Side-chain changes in a nanobody designed against ComK

A phenylalanine on the C-terminal helix of competence protein ComK, from Lysinibacillus telephonicus, lies among aliphatic side chains in a patch bordered by charged residues. The binder directed at this patch is a 125-residue nanobody. Nothing here was measured: structures and outcomes alike are computed predictions.

Target sequence: MCFEEMKILKEHACHAIAPYYNGMHSSIIYTDQGHVFSKEPVQKIIENLCLEYGSTLLGRLHASREMLGYIKNPPILISESLPRVAIQAPCYYTKETIWIIDLNFKIKNATYFSEIIFNPQIKLPIDLSLEAIRQRKLKGFELLVKFML

Starting nanobody: QVQLVESGGGSVQAGGSLRLSCAASGTLLDDYVMGWFRQAPGKEREGVAALISSSGTAYYADSVKGRFTVSLDNAKNTVYLQMNSLKPEDTALYYCAAVQPNPDGSLAGNFKVYWGQGTQVTVSA

In silico complex, binder last:
Amino acid sequence: MCFEEMKILKEHACHAIAPYYNGMHSSIIYTDQGHVFSKEPVQKIIENLCLEYGSTLLGRLHASREMLGYIKNPPILISESLPRVAIQAPCYYTKETIWIIDLNFKIKNATYFSEIIFNPQIKLPIDLSLEAIRQRKLKGFELLVKFML
Amino acid sequence: QVQLVESGGGSVQAGGSLRLSCAASGTLLDDYVMGWFRQAPGKEREGVAALISSSGTAYYADSVKGRFTVSLDNAKNTVYLQMNSLKPEDTALYYCAAVQPNPDGSLAGNFKVYWGQGTQVTVSA
Repeated sequence: MCFEEMKILKEHACHAIAPYYNGMHSSIIYTDQGHVFSKEPVQKIIENLCLEYGSTLLGRLHASREMLGYIKNPPILISESLPRVAIQAPCYYTKETIWIIDLNFKIKNATYFSEIIFNPQIKLPIDLSLEAIRQRKLKGFELLVKFML
Repeated sequence: QVQLVESGGGSVQAGGSLRLSCAASGTLLDDYVMGWFRQAPGKEREGVAALISSSGTAYYADSVKGRFTVSLDNAKNTVYLQMNSLKPEDTALYYCAAVQPNPDGSLAGNFKVYWGQGTQVTVSA
């Protein structure tokens, strides 16, 4: 399931998987070569990505809490062989989870929300303070470090 | 182009100290996770220490905790590994690594790990 989404995530440098509803689609995948709409919800895409790399999303969340201590909405390690981590943040508009794969983003306050910025064309409003998303990015790096050590 | 150059390796008696340096060029280290790794003959490469550059938070393998210290000098764009109370078991080729996700538009969207060439540390009994 999610065959086309998995192909995109494996073949392109992907920034994030976010909720996007337009009557035909449920999510959007942002890549270094543009965006791709999907009929699949974000949760199904991330669950299938986890399975492609050999375990469930729930198992990865549990492992992350064992490694980092209890935290709300922890990062996950997606791939052990070529380490990839993803972090999560609530979409400002829908409150549903954005999964952020590219941790090389900037953070800024706009008037009503914080946003994560991958480049001038890709800015995602989030329902977290600047410090909260900064801490989630740092927890993603901590997970990566603990795997590498 | 990111380049990492290690230095400061050498031979030392057990109980001695060495300070390894990893000078980075081609980018600033402020968004990187910096790591020190080592590989002894006949063994798998293992992580020794790491530093999240943006927070200054350091992490250590259990085998080196309390003896090794990693630090960053932003002005010199250089990461250090201070190694004290060295043991023969610390003998290895030591590598610096810099981890940067999605830095150059590569086709796979994977974390990219830049490696130095390594510097030899030999600890005599």

Numbering is sequential along each chain and follows no antibody scheme. Initially, binder Val33 and Ile52 meet that phenylalanine, target Phe141, while binder Phe37 and Val99 cover target Met148. Every change is made in the binder, starting from the best design so far, called the baseline.

Consider Tyr59→Leu + Ala108→Arg. In CDR2, Tyr59 rests on target Glu142, Val145 and Lys146; in CDR3, Ala108 grazes target Leu9, Lys10, Glu11 and Arg84. Relative to the baseline, predicted affinity is lowered. The variant cannot be placed reliably on ComK, so contacts offer no explanation.

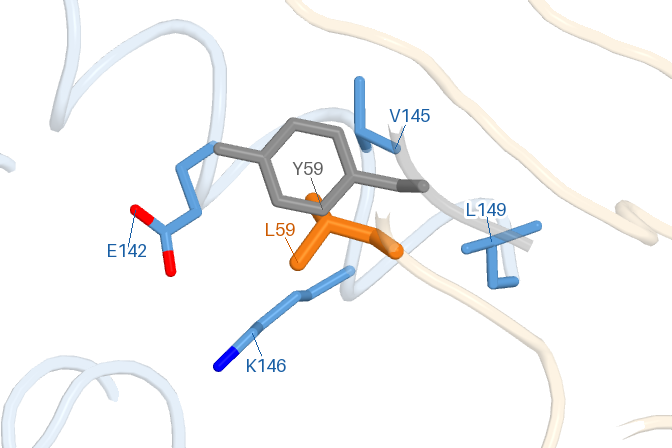
Tyr59→Leu beside target Glu142, Val145, Lys146 and Leu149, with the old side chain gray, the new one orange and target residues blue. Throughout, dashed lines are the polar contacts of just the one model drawn; some don't hold up in repeat predictions, and the text doesn't count them.

Ser106→Arg + Lys112→Glu alters a CDR3 serine that brushes target Ala13 and a lysine with no lasting contact. The pair is of interest because it improves predicted binding, and it becomes the baseline. Neither new side chain gains a partner, but binder Asn110 now hydrogen-bonds to the backbone of target Pro83 and Val85, and binder Pro101 reaches target Asn104. The benefit may come indirectly, through the shape of the loop.

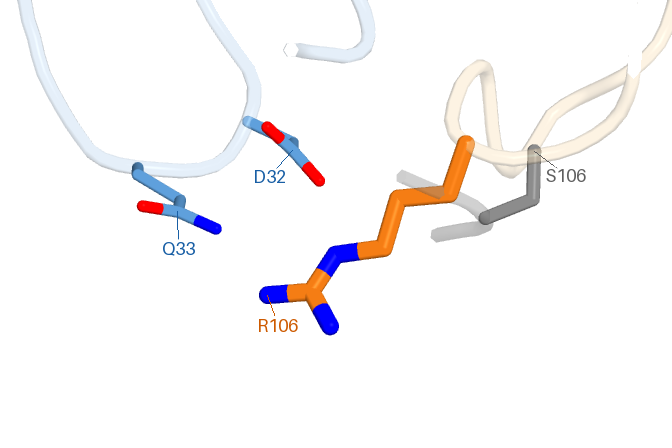
Ser106→Arg near target Asp32 and Gln33.

Pro103→Ile + Asn110→Ile replaces a CDR3 proline that skims target Asn104 and the asparagine bonded to the backbone of target Pro83, Val85 and Ile101. The resulting complex is predicted to be looser than the baseline's. Ile110 only grazes target Leu82 and Arg84, and Ile103 has no stable partner. Despite new hydrogen bonds elsewhere, binder Phe37 leaves target Met148, and binder Pro101 trades target Leu103 and Asn104 for Leu144. In this setting, the asparagine's bonds seem to be lost without enough packing in return.

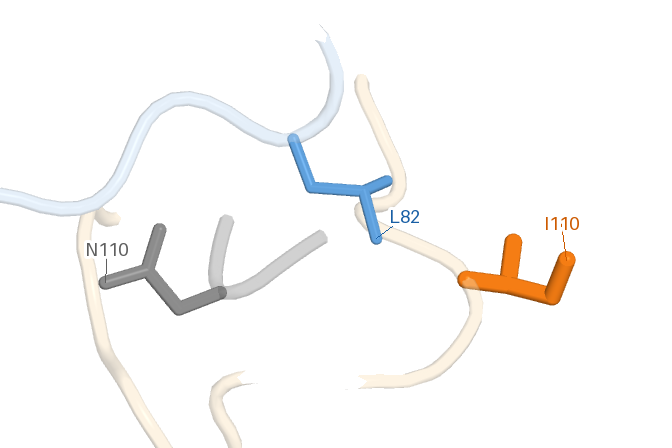
Asn110→Ile beside target Leu82, with the old binder laid onto the new pose.

Asp31→Ser + Arg106→Lys + Gly109→Arg changes residues in light contact with ComK: Asp31 of CDR1 with target Phe141, Arg106 with target Ala13, and Gly109 with target Leu82 and Pro83. The net prediction is much poorer binding. No dependable bound arrangement emerges. Arginine may fit badly where the loop had a flexible glycine, but the cause is unresolved.

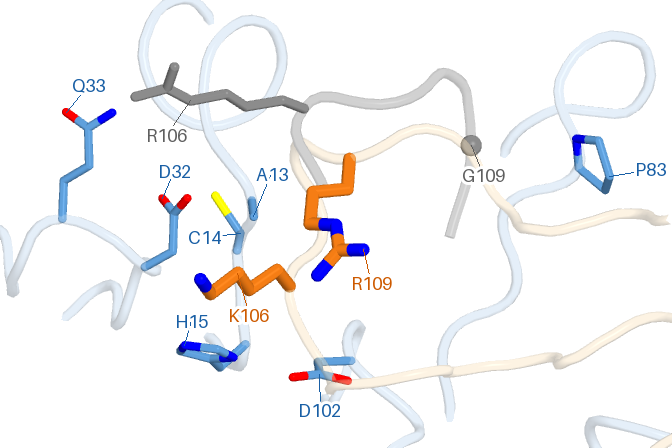
Arg106→Lys + Gly109→Arg laid onto the earlier design's pose, among target residues including Ala13, Asp32 and Pro83.

Leu29→Ala + Pro103→Ile + Asn110→Ile shortens a CDR1 leucine with no persistent contact and again replaces the proline near target Asn104 and the backbone-bonded asparagine. After these changes, the binder is predicted to hold ComK far more tightly, and all three enter the baseline. Ile110 lies against target Leu82 and Arg84, while Ala29 and Ile103 brush target Asn104. Binder Asp30 and Asp31 form salt bridges with target Lys106 and Lys137, respectively, although binder Val33 leaves target Phe141. Only Leu29→Ala separates this design from the earlier isoleucine pair, so it accounts for the reversal, perhaps by letting CDR1 settle with its acids facing the lysines.

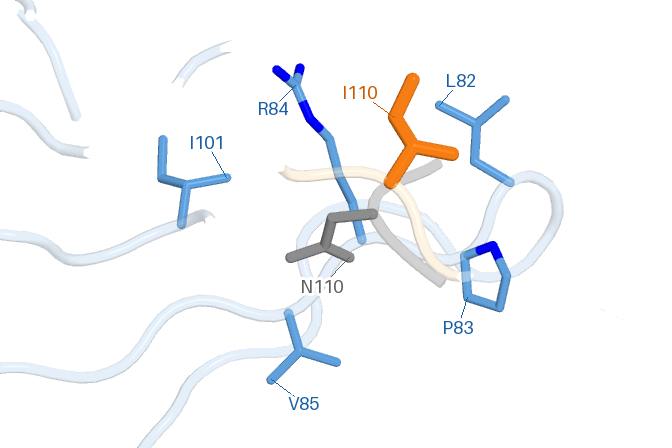
Asn110→Ile among target Leu82, Pro83, Arg84, Val85 and Ile101.

Val33→Ile + Leu107→Arg enlarges a CDR1 valine resting on target Val145 and puts a charge in place of a CDR3 leucine grazing target Ala13. The modelled complex is tighter than the baseline, and both changes are kept. Ile33 spans target Phe141 and Val145, Arg107 stays peripheral, and binder Ala108 settles against target Ala13. Isoleucine's extra carbon plausibly fills a hydrophobic gap, though its effect is not isolated.

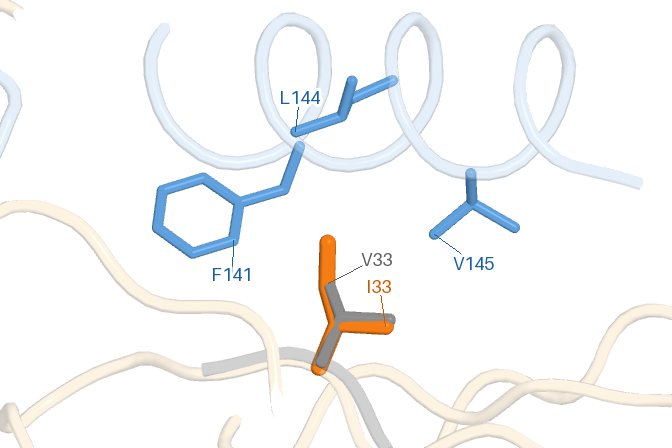
Val33→Ile beside target Phe141, Leu144 and Val145.

Consider Ile52→Thr + Arg106→Asn + Phe111→Gly. Ile52 of CDR2 contacts target Phe141 and Glu142, Arg106 skims target Ala13 and Asp32, and Phe111 of CDR3 nestles among target Pro83, Val85, Leu103, Phe141 and Leu144. Predicted affinity falls far below the baseline's. Gly111 retains only a backbone hydrogen bond with target Pro83, Thr52 scarcely reaches target Phe141, and Asn106 remains marginal. Emptying the hydrophobic pocket and thinning the cover over the helix probably both contribute.

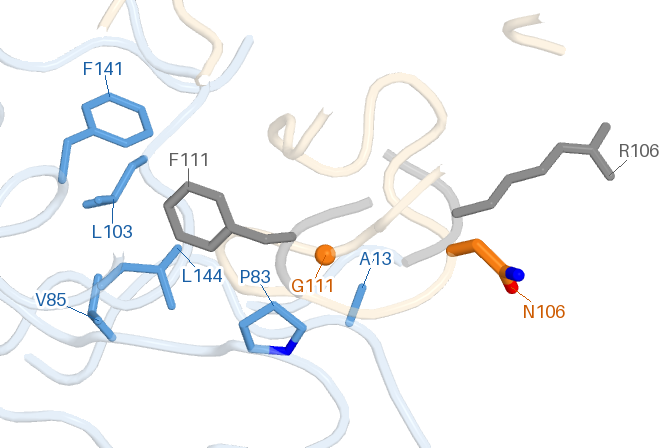
Phe111→Gly + Arg106→Asn with target Ala13, Pro83, Val85, Leu103, Phe141 and Leu144.

Tyr32→Trp + Ala108→Trp + Gly109→Trp replaces a CDR1 tyrosine grazing target Phe141 and two small CDR3 residues. Ala108 fits against target Ala13 and Asp102 and shares a backbone hydrogen bond with target Cys14; the Gly109 backbone bonds to target Arg84. The design merits attention because it severely impairs predicted binding. Trp108 shifts to target Glu11 and His12 without that backbone bond, Trp109 takes over target Leu82 from binder Ile110, and Trp32 gains nothing. The large rings likely keep the loop from seating closely.

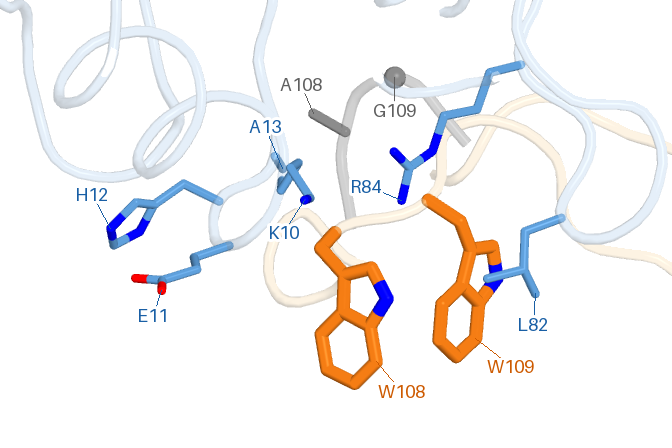
Ala108→Trp + Gly109→Trp near target Glu11, His12, Leu82 and Arg84, with the old binder laid onto the new pose.

Tyr59→Ile + Asn102→Ser changes the tyrosine lying on target Glu142, Val145 and Lys146 and a CDR3 asparagine brushing target Asp102 and Asn104. The complex is expected to be about as tight as the baseline's, and the changes are not kept. Ile59 preserves the tyrosine's partners and adds target Leu149, while Ser102 stays marginal. A branched aliphatic group can apparently stand in for the ring here.

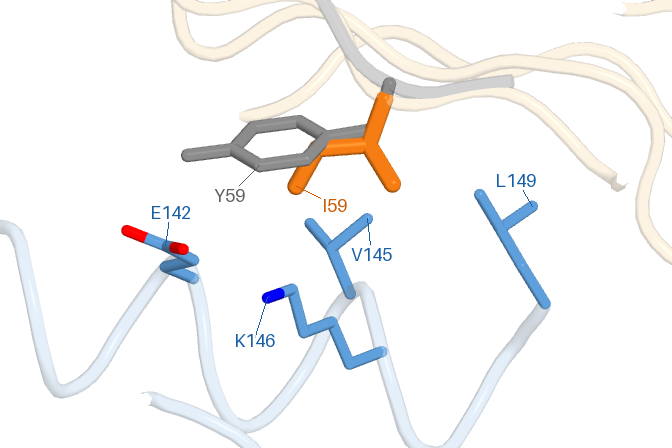
Tyr59→Ile beside target Glu142, Val145, Lys146 and Leu149.

Pro101→His + Arg107→Met replaces a CDR3 proline set against target Leu103, Asn104 and Phe141 and the arginine grazing target Ala13. The computed result is poorer binding. His101 meets target Asp102 and bonds to the backbone of target Leu103 but gives up the proline's other partners; Met107 remains peripheral. Binder Gly109, Phe111 and Val113 also lose contacts, suggesting a disturbance along CDR3 that the new bond cannot repay.

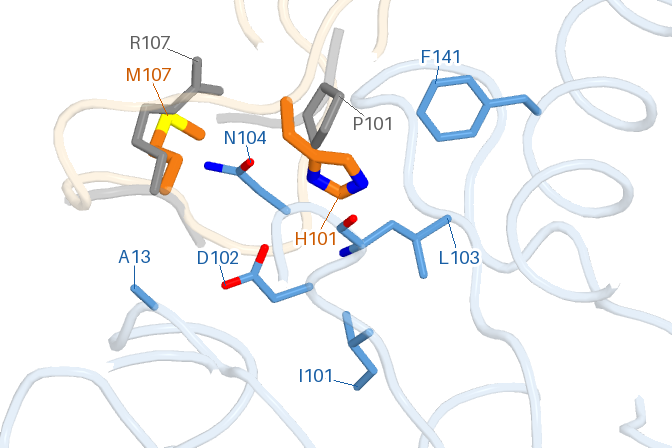
Pro101→His + Arg107→Met with target residues including Ala13, Asp102, Leu103 and Phe141.

Ser54→Asn + Gly105→Ser alters a CDR2 serine skimming target Arg134 and Leu138 and a CDR3 glycine skimming target Ala13 and Asp32. Afterward, the binder is predicted to hold on about as tightly as the baseline, which stands. Both new residues touch ComK only lightly, probably too lightly for modest polar changes to matter.

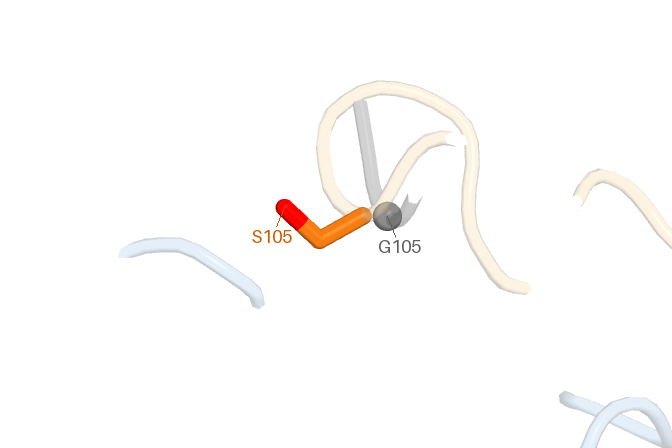
Gly105→Ser, with no target residue close enough to be drawn.

Ile33→Val + Gly109→His shortens the isoleucine spanning target Phe141 and Val145 and replaces the glycine bonded to target Arg84. This variant's modelled complex is less tight than the baseline. Val33 loses target Phe141. His109 keeps the glycine's bond and adds another to the backbone of target His12, but binder Ala108 loses its bond to target Cys14 and binder Ile110 leaves target Leu82. Reduced helix packing, displaced loop neighbors or both could be responsible.

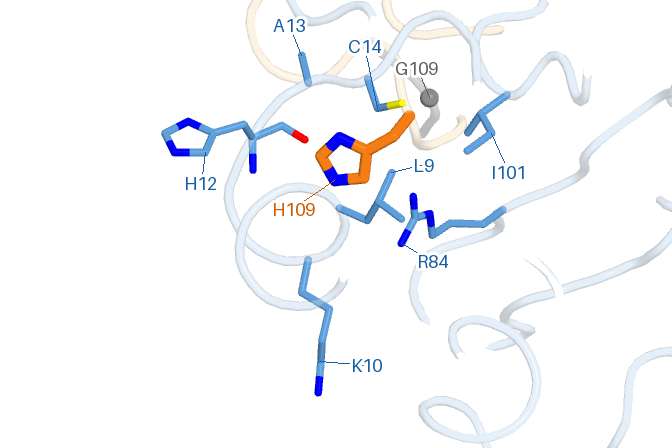
Gly109→His among target residues including His12, Ala13, Cys14 and Arg84.

Consider Ser54→Tyr + Arg106→Tyr. Ser54 lightly touches target Arg134 and Leu138, as Arg106 does target Ala13 and Asp32. Predicted affinity is neither appreciably raised nor lowered, and the baseline stays. Tyr54 now lies firmly against the serine's neighbors, Tyr106 remains marginal, and binder Asp31 gains a salt bridge to target Arg134, while binder Ala108 slips off target Ala13. Extra contact at this rim seems to bring little net benefit.

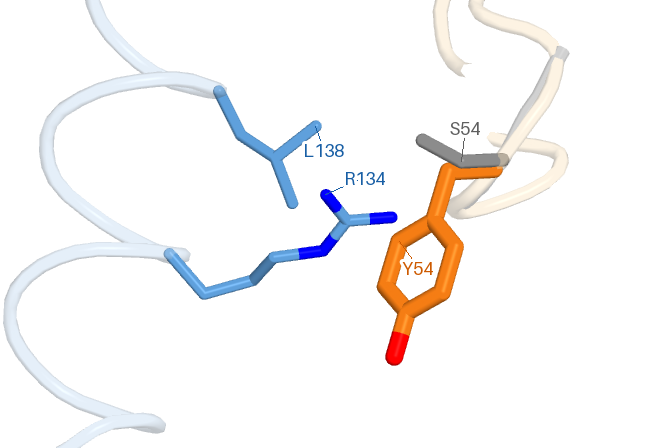
Ser54→Tyr beside target Arg134 and Leu138.

Ile33→Trp + Tyr59→Leu + Pro101→Val changes the isoleucine and proline flanking target Phe141 and the tyrosine on target Glu142, Val145 and Lys146. The combination is of interest because it greatly impairs predicted binding. Trp33 exchanges target Phe141 for Met148, Leu59 exchanges target Glu142 for Leu149, and Val101 keeps the proline's partners. Binder Ile52 also leaves target Phe141, and the salt bridge to target Lys106 breaks. Tryptophan may be too bulky here, though the blame cannot be assigned to it alone.

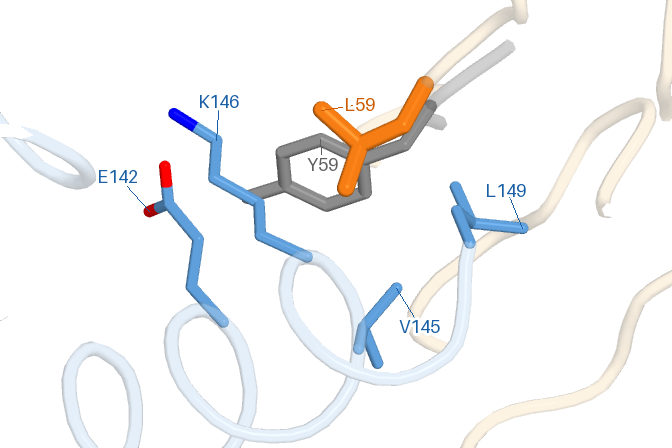
Tyr59→Leu beside target Glu142, Val145, Lys146 and Leu149.

Ile103→Pro + Ile110→Asn restores the starting residues where isoleucines graze target Asn104 and rest on target Leu82, respectively. The complex is expected to be looser than the baseline's. Asn110 recovers its bonds to the target backbone and Pro103 meets target Asp102, but packing on target Leu82 and Ala13 is lost. The isoleucine pair, unfavorable earlier, thus helps in a binder carrying Ala29 and the later changes; its value appears to depend on how the other loops sit.

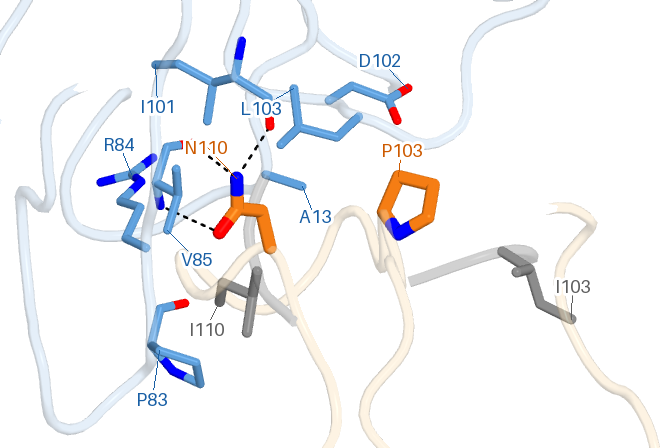
Ile110→Asn + Ile103→Pro with target residues including Pro83, Arg84, Val85, Ile101 and Asp102.

Val99→Ala + Ala108→Glu + Ile110→Leu alters CDR3 where Val99 covers target Met148, Ala108 meets target Ala13, Cys14 and Asp102, and Ile110 rests on target Leu82. In sum, predicted binding is poorer. Ala99 has no steady partner, Glu108 keeps only target Ala13, and Leu110 contacts target Leu82 and Arg84. Lost methionine packing and the lost backbone bond are plausible causes, and glutamate may be unwelcome near acidic target Asp102.

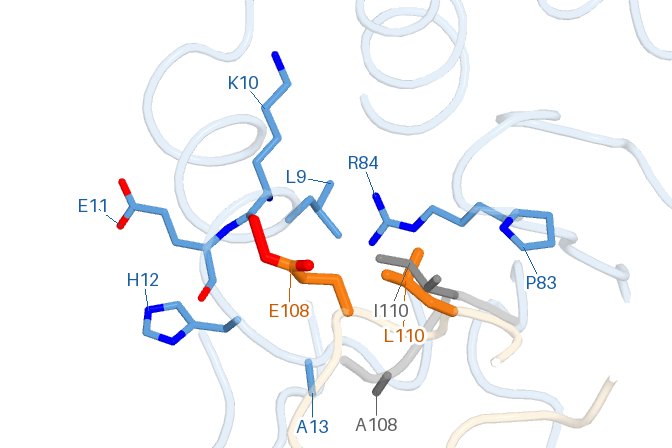
Ala108→Glu + Ile110→Leu near target Glu11, Ala13, Pro83 and Arg84, with the old binder laid onto the new pose.

Ile52→Phe + Pro101→Thr replaces the isoleucine on target Phe141 and Glu142 and the proline on target Leu103, Asn104 and Phe141. After these changes, the binder is predicted to hold ComK far more loosely than the baseline does. Phe52 trades target Glu142 for Leu138, Thr101 keeps the proline's partners, and binder Asp31 loses its packing against target Lys137. These small shifts do not explain so large a loss, though proline's rigidity may matter.

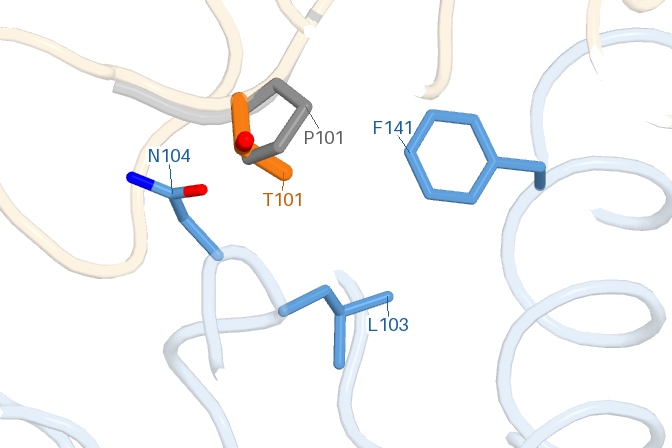
Pro101→Thr beside target Leu103, Asn104 and Phe141.

Arg107→Tyr + Phe111→Trp changes the arginine brushing target Ala13 and the ring enclosed by target Pro83, Val85, Leu103, Phe141 and Leu144. The modelled complex is about as tight as the baseline, which is retained. Trp111 preserves the pocket contacts and Tyr107 stays peripheral, while binder Ala108 moves from target Ala13 to His15 and binder Gly109 loses its bond to target Arg84. The pocket appears to accept either aromatic side chain.

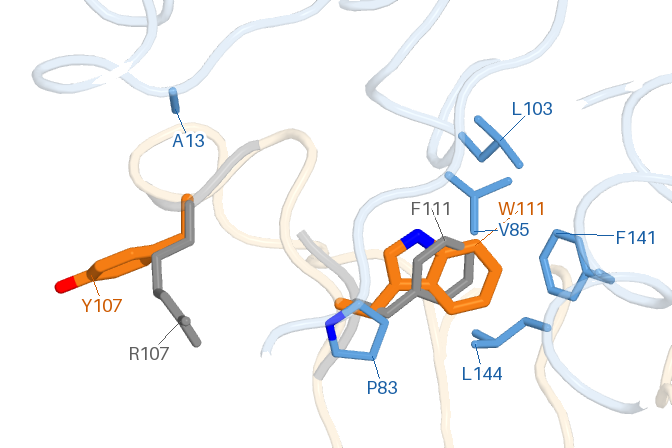
Phe111→Trp + Arg107→Tyr with target Ala13, Pro83, Val85, Leu103, Phe141 and Leu144.

The best design overall carries Leu29→Ala + Val33→Ile + Pro103→Ile + Ser106→Arg + Leu107→Arg + Asn110→Ile + Lys112→Glu. It is predicted to bind far better than the starting nanobody, with a confidently modelled interface.

Final sequence: QVQLVESGGGSVQAGGSLRLSCAASGTLADDYIMGWFRQAPGKEREGVAALISSSGTAYYADSVKGRFTVSLDNAKNTVYLQMNSLKPEDTALYYCAAVQPNIDGRRAGIFEVYWGQGTQVTVSA

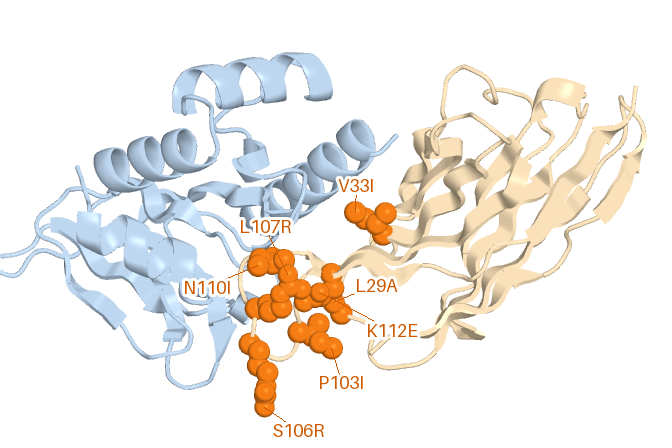
The whole final complex, with the target pale blue, the binder pale orange and side chains that differ from the start as orange spheres.

The predictions favor a binder that surrounds target Phe141 with well-fitted hydrophobic side chains: isoleucine at binder positions 33 and 52, proline at 101, and phenylalanine or tryptophan at 111. Farther along the helix, they favor tyrosine or isoleucine at binder position 59, with binder Val99 and Phe37 covering target Met148. Binder Asp30 and Asp31 supply acids for target Lys106 and Lys137, and the binder's Ile103 and Ile110 pair is favored when accompanied by Ala29. Small residues at binder positions 108 and 109 suit the close backbone approach to target Cys14 and Arg84, whereas binder positions 54, 106 and 107 tolerate variety.

Although most of the evidence comes from combined changes, the predictions argue against emptying the pocket at binder position 111, replacing binder Pro101 or Ile52, shrinking or greatly enlarging binder Ile33, and placing bulky or charged side chains at binder positions 108 and 109.